# A nanobody against rubrerythrin

The target is rubrerythrin from *Thermasporomyces composti*: MTVLGLSGLAGPGLAGCTTSSPDATPATKRPAAPVTTPPPPPPDPDLPVLSAAVESERHLLSLYTAALERLPDLRDDLEEFVRRHEEHLAALTALVGPEVDATAAGLATTAPSTTPPSRSETLAALVAAEKAAVTDRDKDLRAVQGADHARLLAVIGACEATHVVALDELVEKL

The starting nanobody, numbered sequentially rather than by an antibody scheme, is: DVQLVESGGGLVQPGGSLRLSCAASESYFGIFMMAWYRQGPGEQRELVAVITSSGTTNYADSVKGRFTISRDNAKNMVYLLMSNLRPEDTAVYYCNRYIPGPWGQGTQVTVSS

Here is the predicted structure of the unmutated complex.
Amino acid sequence: MTVLGLSGLAGPGLAGCTTSSPDATPATKRPAAPVTTPPPPPPDPDLPVLSAAVESERHLLSLYTAALERLPDLRDDLEEFVRRHEEHLAALTALVGPEVDATAAGLATTAPSTTPPSRSETLAALVAAEKAAVTDRDKDLRAVQGADHARLLAVIGACEATHVVALDELVEKL
Amino acid sequence: DVQLVESGGGLVQPGGSLRLSCAASESYFGIFMMAWYRQGPGEQRELVAVITSSGTTNYADSVKGRFTISRDNAKNMVYLLMSNLRPEDTAVYYCNRYIPGPWGQGTQVTVSS
Repeated sequence: MTVLGLSGLAGPGLAGCTTSSPDATPATKRPAAPVTTPPPPPPDPDLPVLSAAVESERHLLSLYTAALERLPDLRDDLEEFVRRHEEHLAALTALVGPEVDATAAGLATTAPSTTPPSRSETLAALVAAEKAAVTDRDKDLRAVQGADHARLLAVIGACEATHVVALDELVEKL
Repeated sequence: DVQLVESGGGLVQPGGSLRLSCAASESYFGIFMMAWYRQGPGEQRELVAVITSSGTTNYADSVKGRFTISRDNAKNMVYLLMSNLRPEDTAVYYCNRYIPGPWGQGTQVTVSS
């Protein structure tokens, strides 16, 4: 049911105006059928929360990318965390769609840093980011209206909490 | 650092097809979601398609049904098959991981009669 009546352009134009001059055929055009498709439904009120969760997962994955480069001896452990975050991101993106993710365009590269983080600073940044994500997912699941959205956010937050514990144990072994 | 090299762009007529390629330099490429983006003249870069490490795909509405993203993890390659091209698909196309990061030079696609 869509369609149409192209008013197209606004109705416009067309028209009306005649201009007088027109179509290949001179007959007077009738107006498009009356109105009216209904207005589109309002946007899902959960999309802003889900989009922020997408950005949280992308931020975590950028930190893990840096950690994989800095800590090649921990690649197997770090890849497992990356895989789980990729699953979170895929699930959230299926709900939100790729077009809401315009912020991916914004990172400019800067001149190289003069002091790369240490191994312990790299792991500490991962722990801090996972803890922040746990807190944010707890707020997110209470903010959304859809039960399936809340369940997904709760599962993601639980997974992030297990990462905090696993990363803390990994830090202790170093 | 990860380097990404896009290729396969060119000039095509409306309705035509192109296949873009993206070569990634890092051996852990296969665990990340990969994406194609595009930036038209005077526009911001927009996301076009994503593919998970296991091959699940998602597309922007404007290209769904016409574009296909795929990957070959053994070769560290991502592809974008573009079919039924339209003038509004004219852009520089970039690949990247589905995270913020450095961009390659991109590959120009121009759809013009």

Nothing here is measured; all structures and effects on binding are computed predictions.

## CDR1 and CDR2 against the target helices

The first variant combines Tyr28Trp and Met33Asn in CDR1, and its predicted interaction with the target is greatly weakened. In the starting design, Tyr28 rests against target Leu68 and Glu69. Binder Met33 lies against target Glu86, Leu89 and Ala90, with a backbone hydrogen bond to Glu86. The variant cannot be placed reliably on the target. A short, polar asparagine may cover the leucine and alanine poorly, although the bulkier tryptophan could also be responsible. The starting sequence remains the working design.

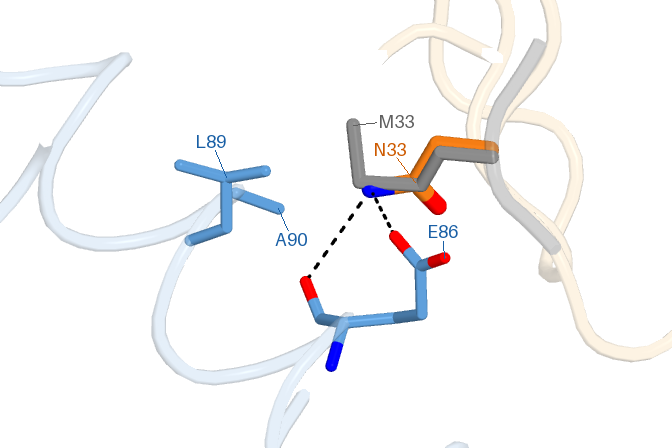
Met33Asn is shown beside target Glu86, Leu89 and Ala90, with the old side chain gray, the new one orange and target residues blue. Throughout, dashed lines are the polar contacts of just the one model drawn; the text follows the consensus of the predictions, so the two can differ.

Once Tyr28Pro and Ile31Leu are introduced into CDR1, the nanobody is predicted to bind more tightly. Pro28 gives up the tyrosine's contacts and only grazes target Arg75. Leu31 keeps the isoleucine's contact with target Glu79 and adds Arg75, while binder Thr52 gains packing against target Glu86. Leucine may fit better along the hydrocarbon stems of the charged side chains, or proline may reshape the loop. Both mutations enter the working design.

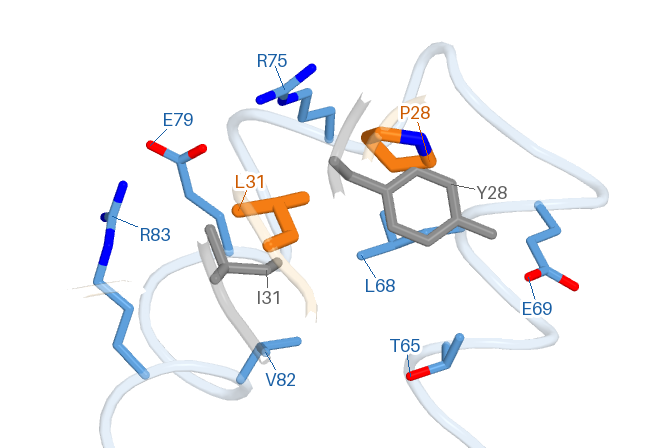
Tyr28Pro and Ile31Leu are shown with target Leu68, Glu69, Arg75 and Glu79.

Following Phe32Tyr in CDR1 and Ser53Asp in CDR2, the modelled complex shows severely impaired binding. Binder Phe32 ordinarily touches target Thr65, and binder Ser53 makes backbone and side-chain hydrogen bonds with target Glu86. No dependable arrangement emerges for the variant. Placing aspartate beside a glutamate plausibly turns hydrogen bonding into repulsion, though the added hydroxyl at position 32 may contribute. The pair is discarded.

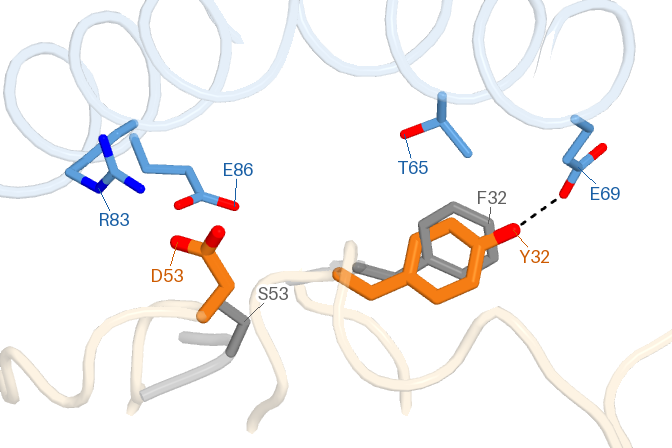
Phe32Tyr and Ser53Asp are shown with target Thr65, Glu69, Arg83 and Glu86.

## CDR3 positions 98 and 99

Between the working design and the Tyr98Leu, Ile99Leu variant, the better predicted binder is the working design, by a wide margin. Its Tyr98 packs against target Arg58 and Leu89, and its Ile99 against target Leu61, Ser62 and Thr65. The variant's position is uncertain, so its contacts cannot be read. Both replacements are hydrophobic, which suggests that this surface needs more than nonpolar character alone.

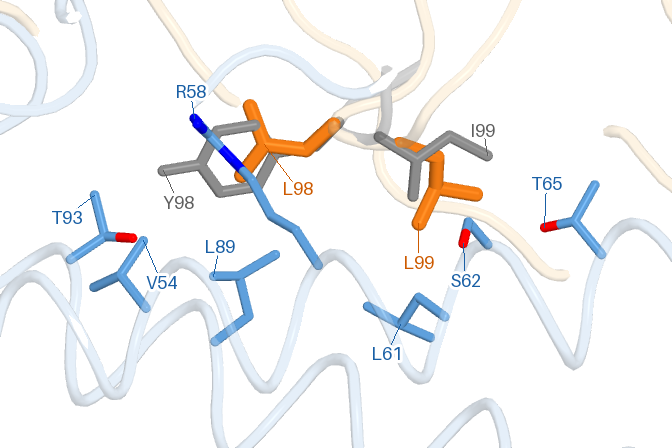
Tyr98Leu and Ile99Leu are shown with target Arg58, Leu61, Ser62, Thr65 and Leu89.

In the variant pairing Tyr98Leu with Ile99Asn, the computed interaction is again greatly weakened. The same CDR3 contacts are at stake, and no convincing complex results. Asparagine would bring a polar amide toward target Leu61, but both variants share Tyr98Leu, so neither reveals what binder position 99 tolerates by itself. The working design stands.

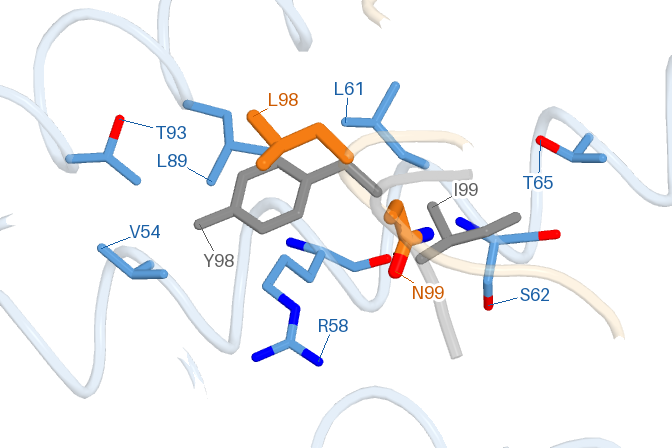
Tyr98Leu and Ile99Asn are shown with target Arg58, Leu61, Ser62, Thr65 and Leu89.

## CDR2 position 58 and the other loops

Once Asn58Asp is introduced alone into CDR2, the nanobody is expected to be a much weaker binder. Its Asn58 hydrogen-bonds to the backbone of target Ala90 and touches target Ala94, whereas the variant has no well-defined placement. Aspartate is nearly the same size, so the likely cause is chemical: it cannot donate a hydrogen bond to a backbone carbonyl, and its charge is costly to shield from water. It is not kept.

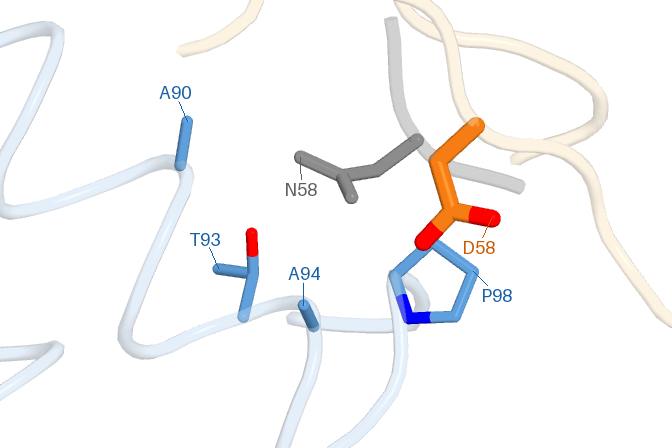
Asn58Asp is shown with target Ala90, Thr93, Ala94 and Pro98.

Following Phe32Trp in CDR1 and Tyr98Asp in CDR3, predicted binding is severely impaired. A larger ring replaces the one touching target Thr65, and a short carboxylate replaces the ring against target Arg58 and Leu89. Aspartate might seem a natural partner for arginine, yet no reliable complex appears. Lost packing or crowding could explain this, and both mutations are dropped.

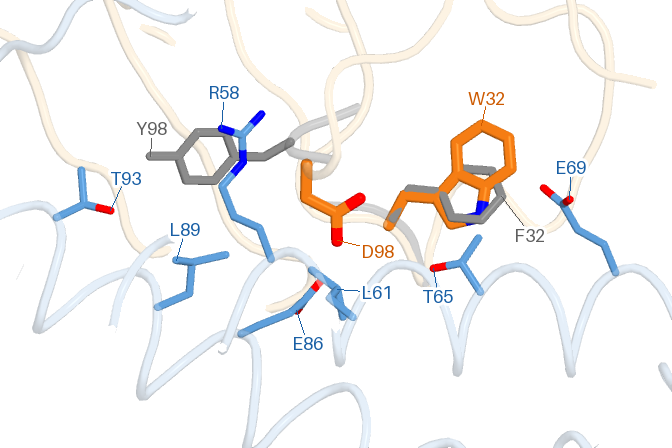
Phe32Trp and Tyr98Asp are laid onto the earlier design's pose, near target Arg58, Thr65 and Leu89.

Of the working design and the Phe32His, Asn58Asp variant, the working design is predicted to bind far better. The mutations alter the binder's contacts with target Thr65 and with Ala90 and Ala94, leaving its orientation unresolved. Because Asn58Asp is already very damaging alone, this result says little about histidine at position 32.

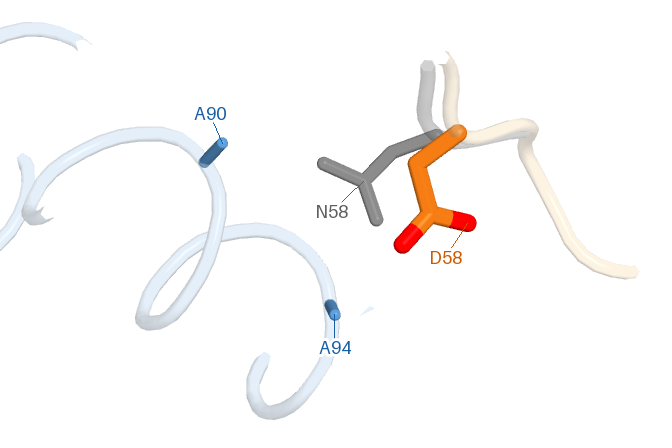
Asn58Asp is laid onto the earlier design's pose, beside target Ala90 and Ala94.

In the CDR3 variant Arg97Pro, Tyr98Leu, the modelled interaction is greatly weakened. Binder Arg97 forms a salt bridge with target Glu69, which proline cannot make, and leucine again removes the ring lying against target Arg58 and Leu89. Proline may also distort the loop, but without a trustworthy structure these explanations remain inferences. Neither mutation is retained.

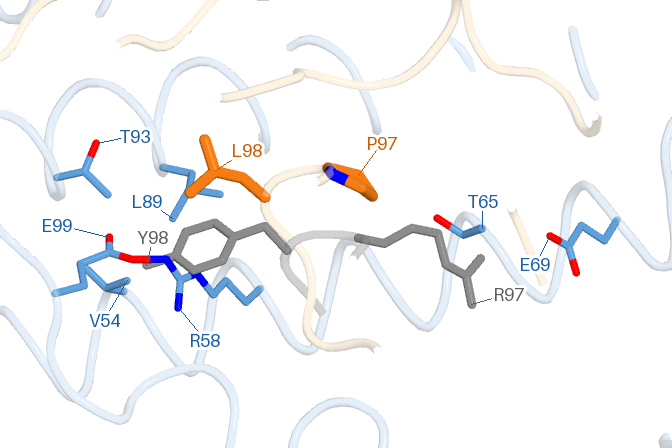
Arg97Pro and Tyr98Leu are shown with target Arg58, Glu69 and Leu89.

Once Leu31Trp and Met33Phe are introduced into CDR1, the nanobody becomes a weaker predicted binder. It also sits differently on the target. Binder residue 31 leaves target Arg75 and Glu79 for Lys131, Val134 and Val164, while binder residue 33 leaves target Glu86, Leu89 and Ala90 for Val134, Gly157 and Ala158. The large rings may fit the original site poorly, and their new contacts apparently do not compensate. The variant is set aside.

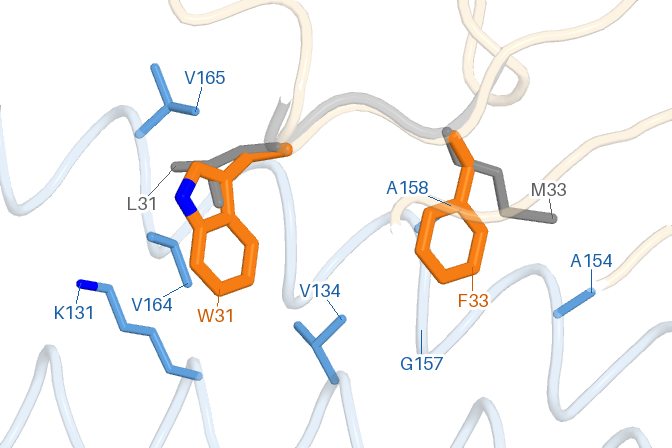
Leu31Trp and Met33Phe are shown near target Lys131, Val134, Gly157, Ala158 and Val164, with the old binder laid onto the new pose.

Following Gly101Tyr in CDR3, the computed complex shows impaired binding. Glycine only brushes target Gly106 and Leu107, and tyrosine only brushes target Ala108. These faint contacts do not explain the loss, although the loop may need glycine's backbone freedom. Glycine stays.

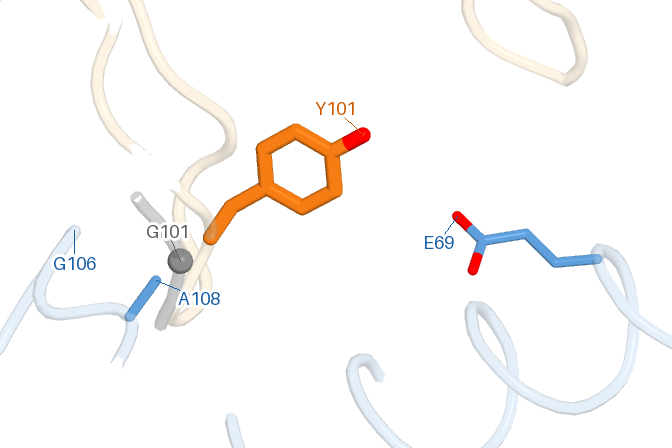
Gly101Tyr is shown with target Glu69, Gly106 and Ala108.

Compared with the Tyr98Thr variant, the working design is by far the better predicted binder. The variant finds no clear seat on the target, and here the loss belongs to position 98 alone. Threonine retains a hydroxyl but is probably too short to span target Arg58 and Leu89 as tyrosine does.

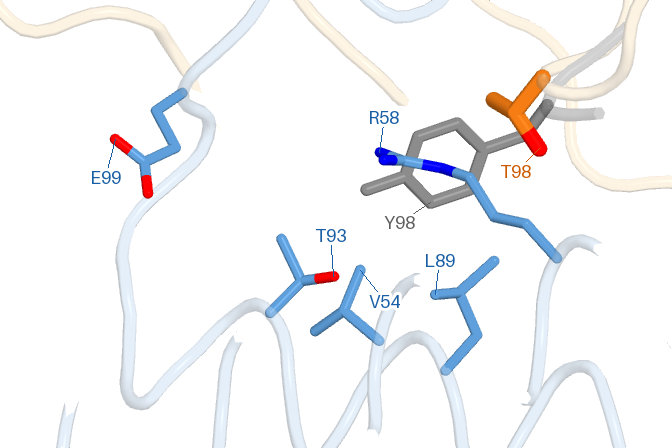
Tyr98Thr is shown with target Arg58, Leu89 and Thr93.

In the CDR2 variant Asn58Ile, the predicted interaction is strengthened. Isoleucine gives up the hydrogen bond to target Ala90 and the contact with Ala94, and instead packs against target Ala90, Thr93 and Pro98. Binder Tyr98 gains contact with target Thr93, while binder Ala60 loses contact with target Pro98. Taken with the aspartate result, this suggests a largely nonpolar patch where close packing is worth more than the hydrogen bond. Ile58 joins the working design.

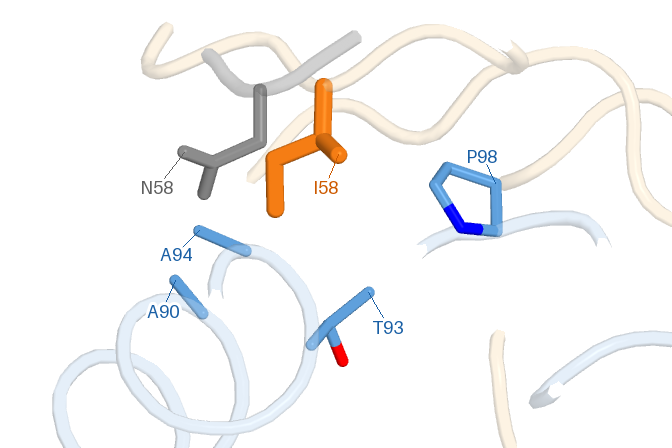
Asn58Ile is shown with target Ala90, Thr93, Ala94 and Pro98.

## The target surface from Arg75 to Glu87

Once Pro28Phe and Leu31Pro are introduced into CDR1, the nanobody is predicted to bind more tightly. Beforehand, Pro28 only skims target Glu69 and Arg75, and Leu31 no longer holds a steady contact. Afterward, Phe28 has no consistent partner, but Pro31 nestles against target Leu68, Arg75 and Glu79. Binder Gly30 gains a backbone hydrogen bond to target Arg75, and binder Phe32 reaches target Leu68.

In exchange, binder Met33 loses target Ala90, and binder Tyr98 loses its packing and hydrogen bond with target Thr93. Moving the proline plausibly sets CDR1 in a better-fitting shape, though neither mutation is tested alone. Both are carried forward.

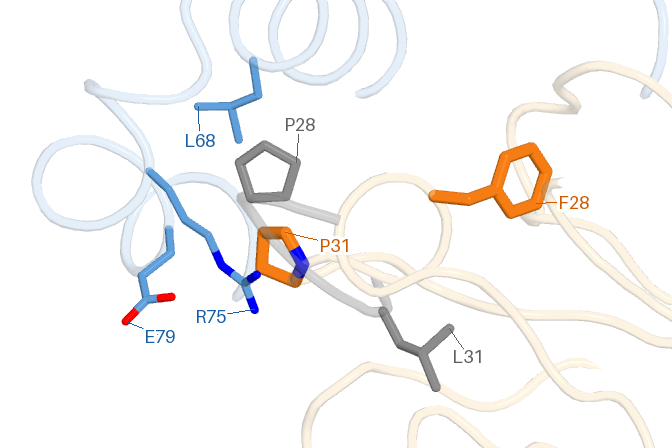
Pro28Phe and Leu31Pro are shown with target Leu68, Arg75 and Glu79, with the old binder laid onto the new pose.

Following Pro31Arg in CDR1 and Thr52Ser in CDR2, modelled binding is severely impaired. Arginine replaces the newly seated proline, and although it could attract target Glu79, it could also repel target Arg75. Binder Thr52 packs against target Glu86 and Glu87 and hydrogen-bonds to the latter; serine keeps its hydroxyl but lacks its methyl group. The variant's geometry is too uncertain to separate these effects, and it is discarded.

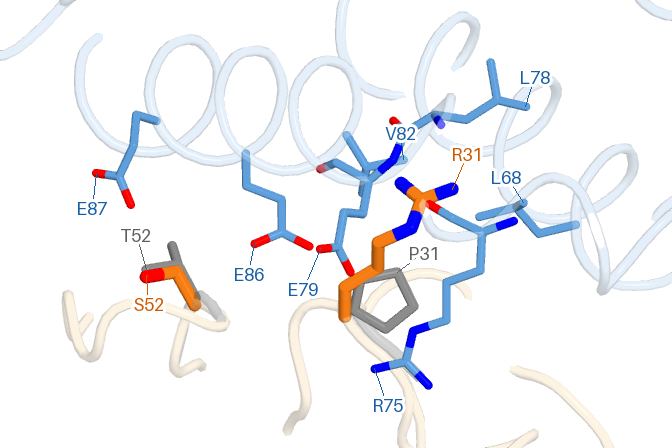
Pro31Arg and Thr52Ser are laid onto the earlier design's pose, near target Arg75, Glu79, Glu86 and Glu87.

## The target surface around Arg58 and Leu61

Of the working design and the Thr52Asn, Ile99Asp variant, the former is expected to bind far better. Its Ile99 covers target Leu61 and Ser62, where a carboxylate would probably be a poor substitute. Asparagine may also disturb the CDR2 contacts with target Glu86 and Glu87. No credible binding mode emerges to show which matters more.

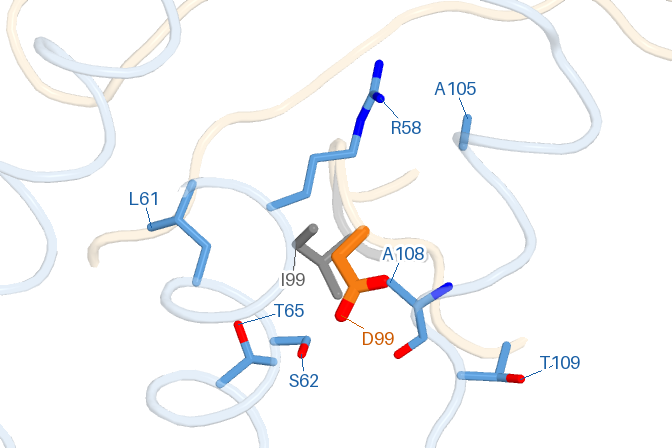
Ile99Asp is laid onto the earlier design's pose, near target Arg58, Leu61, Ser62 and Thr65.

In the CDR3 variant Tyr98Phe, Pro100Leu, the predicted interaction is greatly weakened. The working design's Tyr98 now hydrogen-bonds to target Arg58 as well as packing against Arg58 and Leu89. Phenylalanine keeps only the leucine contact. Binder position 100 merely trades a glancing contact with target Ala105 for one with Ala104. The missing hydroxyl, the loss of proline's rigidity or both may be responsible, and neither mutation is kept.

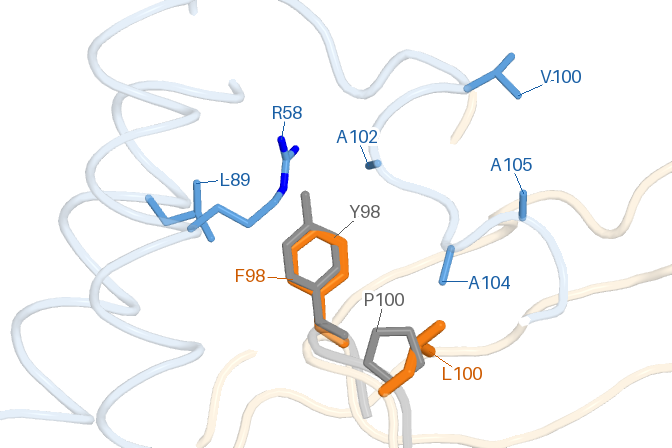
Tyr98Phe and Pro100Leu are shown with target Arg58, Leu89, Ala104 and Ala105.

Once Gly30Leu in CDR1 and Tyr98Lys in CDR3 are introduced, predicted binding is neither appreciably tighter nor weaker. Leu30 loses glycine's backbone hydrogen bond to target Arg75 and touches that residue only lightly. Lys98 loses the tyrosine's contacts and sits near the like charge of target Arg58, but forms a salt bridge with target Asp101. Binder Pro31 also gains contact with target Val82. Gains and losses appear to balance, and the working design is unchanged.

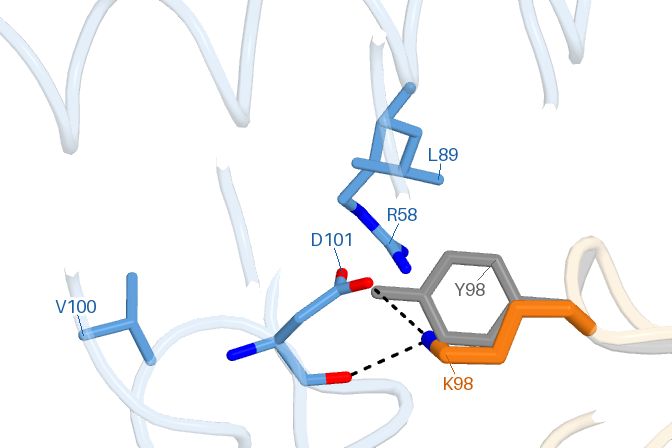
Tyr98Lys is shown with target Arg58, Leu89, Val100 and Asp101.

## The interface as a whole

The best design carries Tyr28Phe, Ile31Pro and Asn58Ile relative to the start. It is predicted to bind far better than the starting nanobody, with a confidently modelled interface.

Its sequence is: DVQLVESGGGLVQPGGSLRLSCAASESFFGPFMMAWYRQGPGEQRELVAVITSSGTTIYADSVKGRFTISRDNAKNMVYLLMSNLRPEDTAVYYCNRYIPGPWGQGTQVTVSS

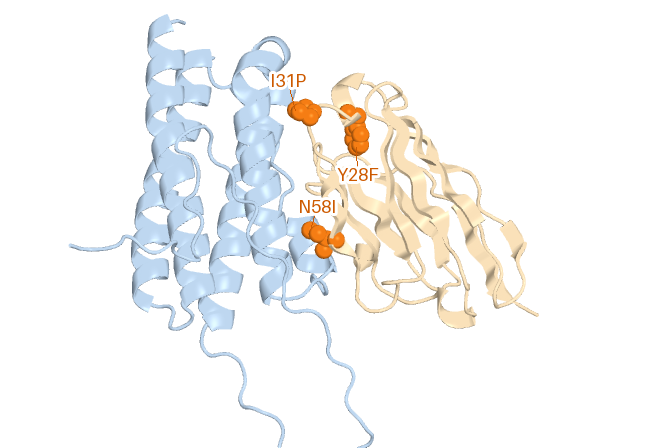
The final complex has the target in pale blue and the binder in pale orange, with side chains that differ from the start as orange spheres.

In CDR1, the predictions favor proline at 31 against target Leu68, Arg75 and Glu79, in company with binder Phe28 and a backbone hydrogen bond from binder Gly30. Binder Phe32 supplies nonpolar packing against target Thr65 and Leu68, and binder Met33 against target Glu86 and Leu89.

In CDR2, they favor retaining the small hydroxyl residues Thr52, Ser53 and Thr56 opposite target Glu86 and Glu87. Position 58 gives the clearest single gain, with hydrophobic isoleucine against target Ala90, Thr93 and Pro98. Framework Leu47 adds packing against target Val100.

In CDR3, they favor keeping Arg97 opposite target Glu69 and hydrophobic Ile99 against target Leu61 and Ser62. Position 98 appears to need a long side chain with a polar tip: tyrosine serves, and lysine is tolerated alongside Gly30Leu.

The predictions argue directly against binder aspartate at 58, threonine at 98 and tyrosine at 101. Less certainly, because the evidence comes from paired mutations, they discourage acidic residues at 53, 98 and 99, bulkier rings at 31 to 33, and replacing the prolines at 31 and 100.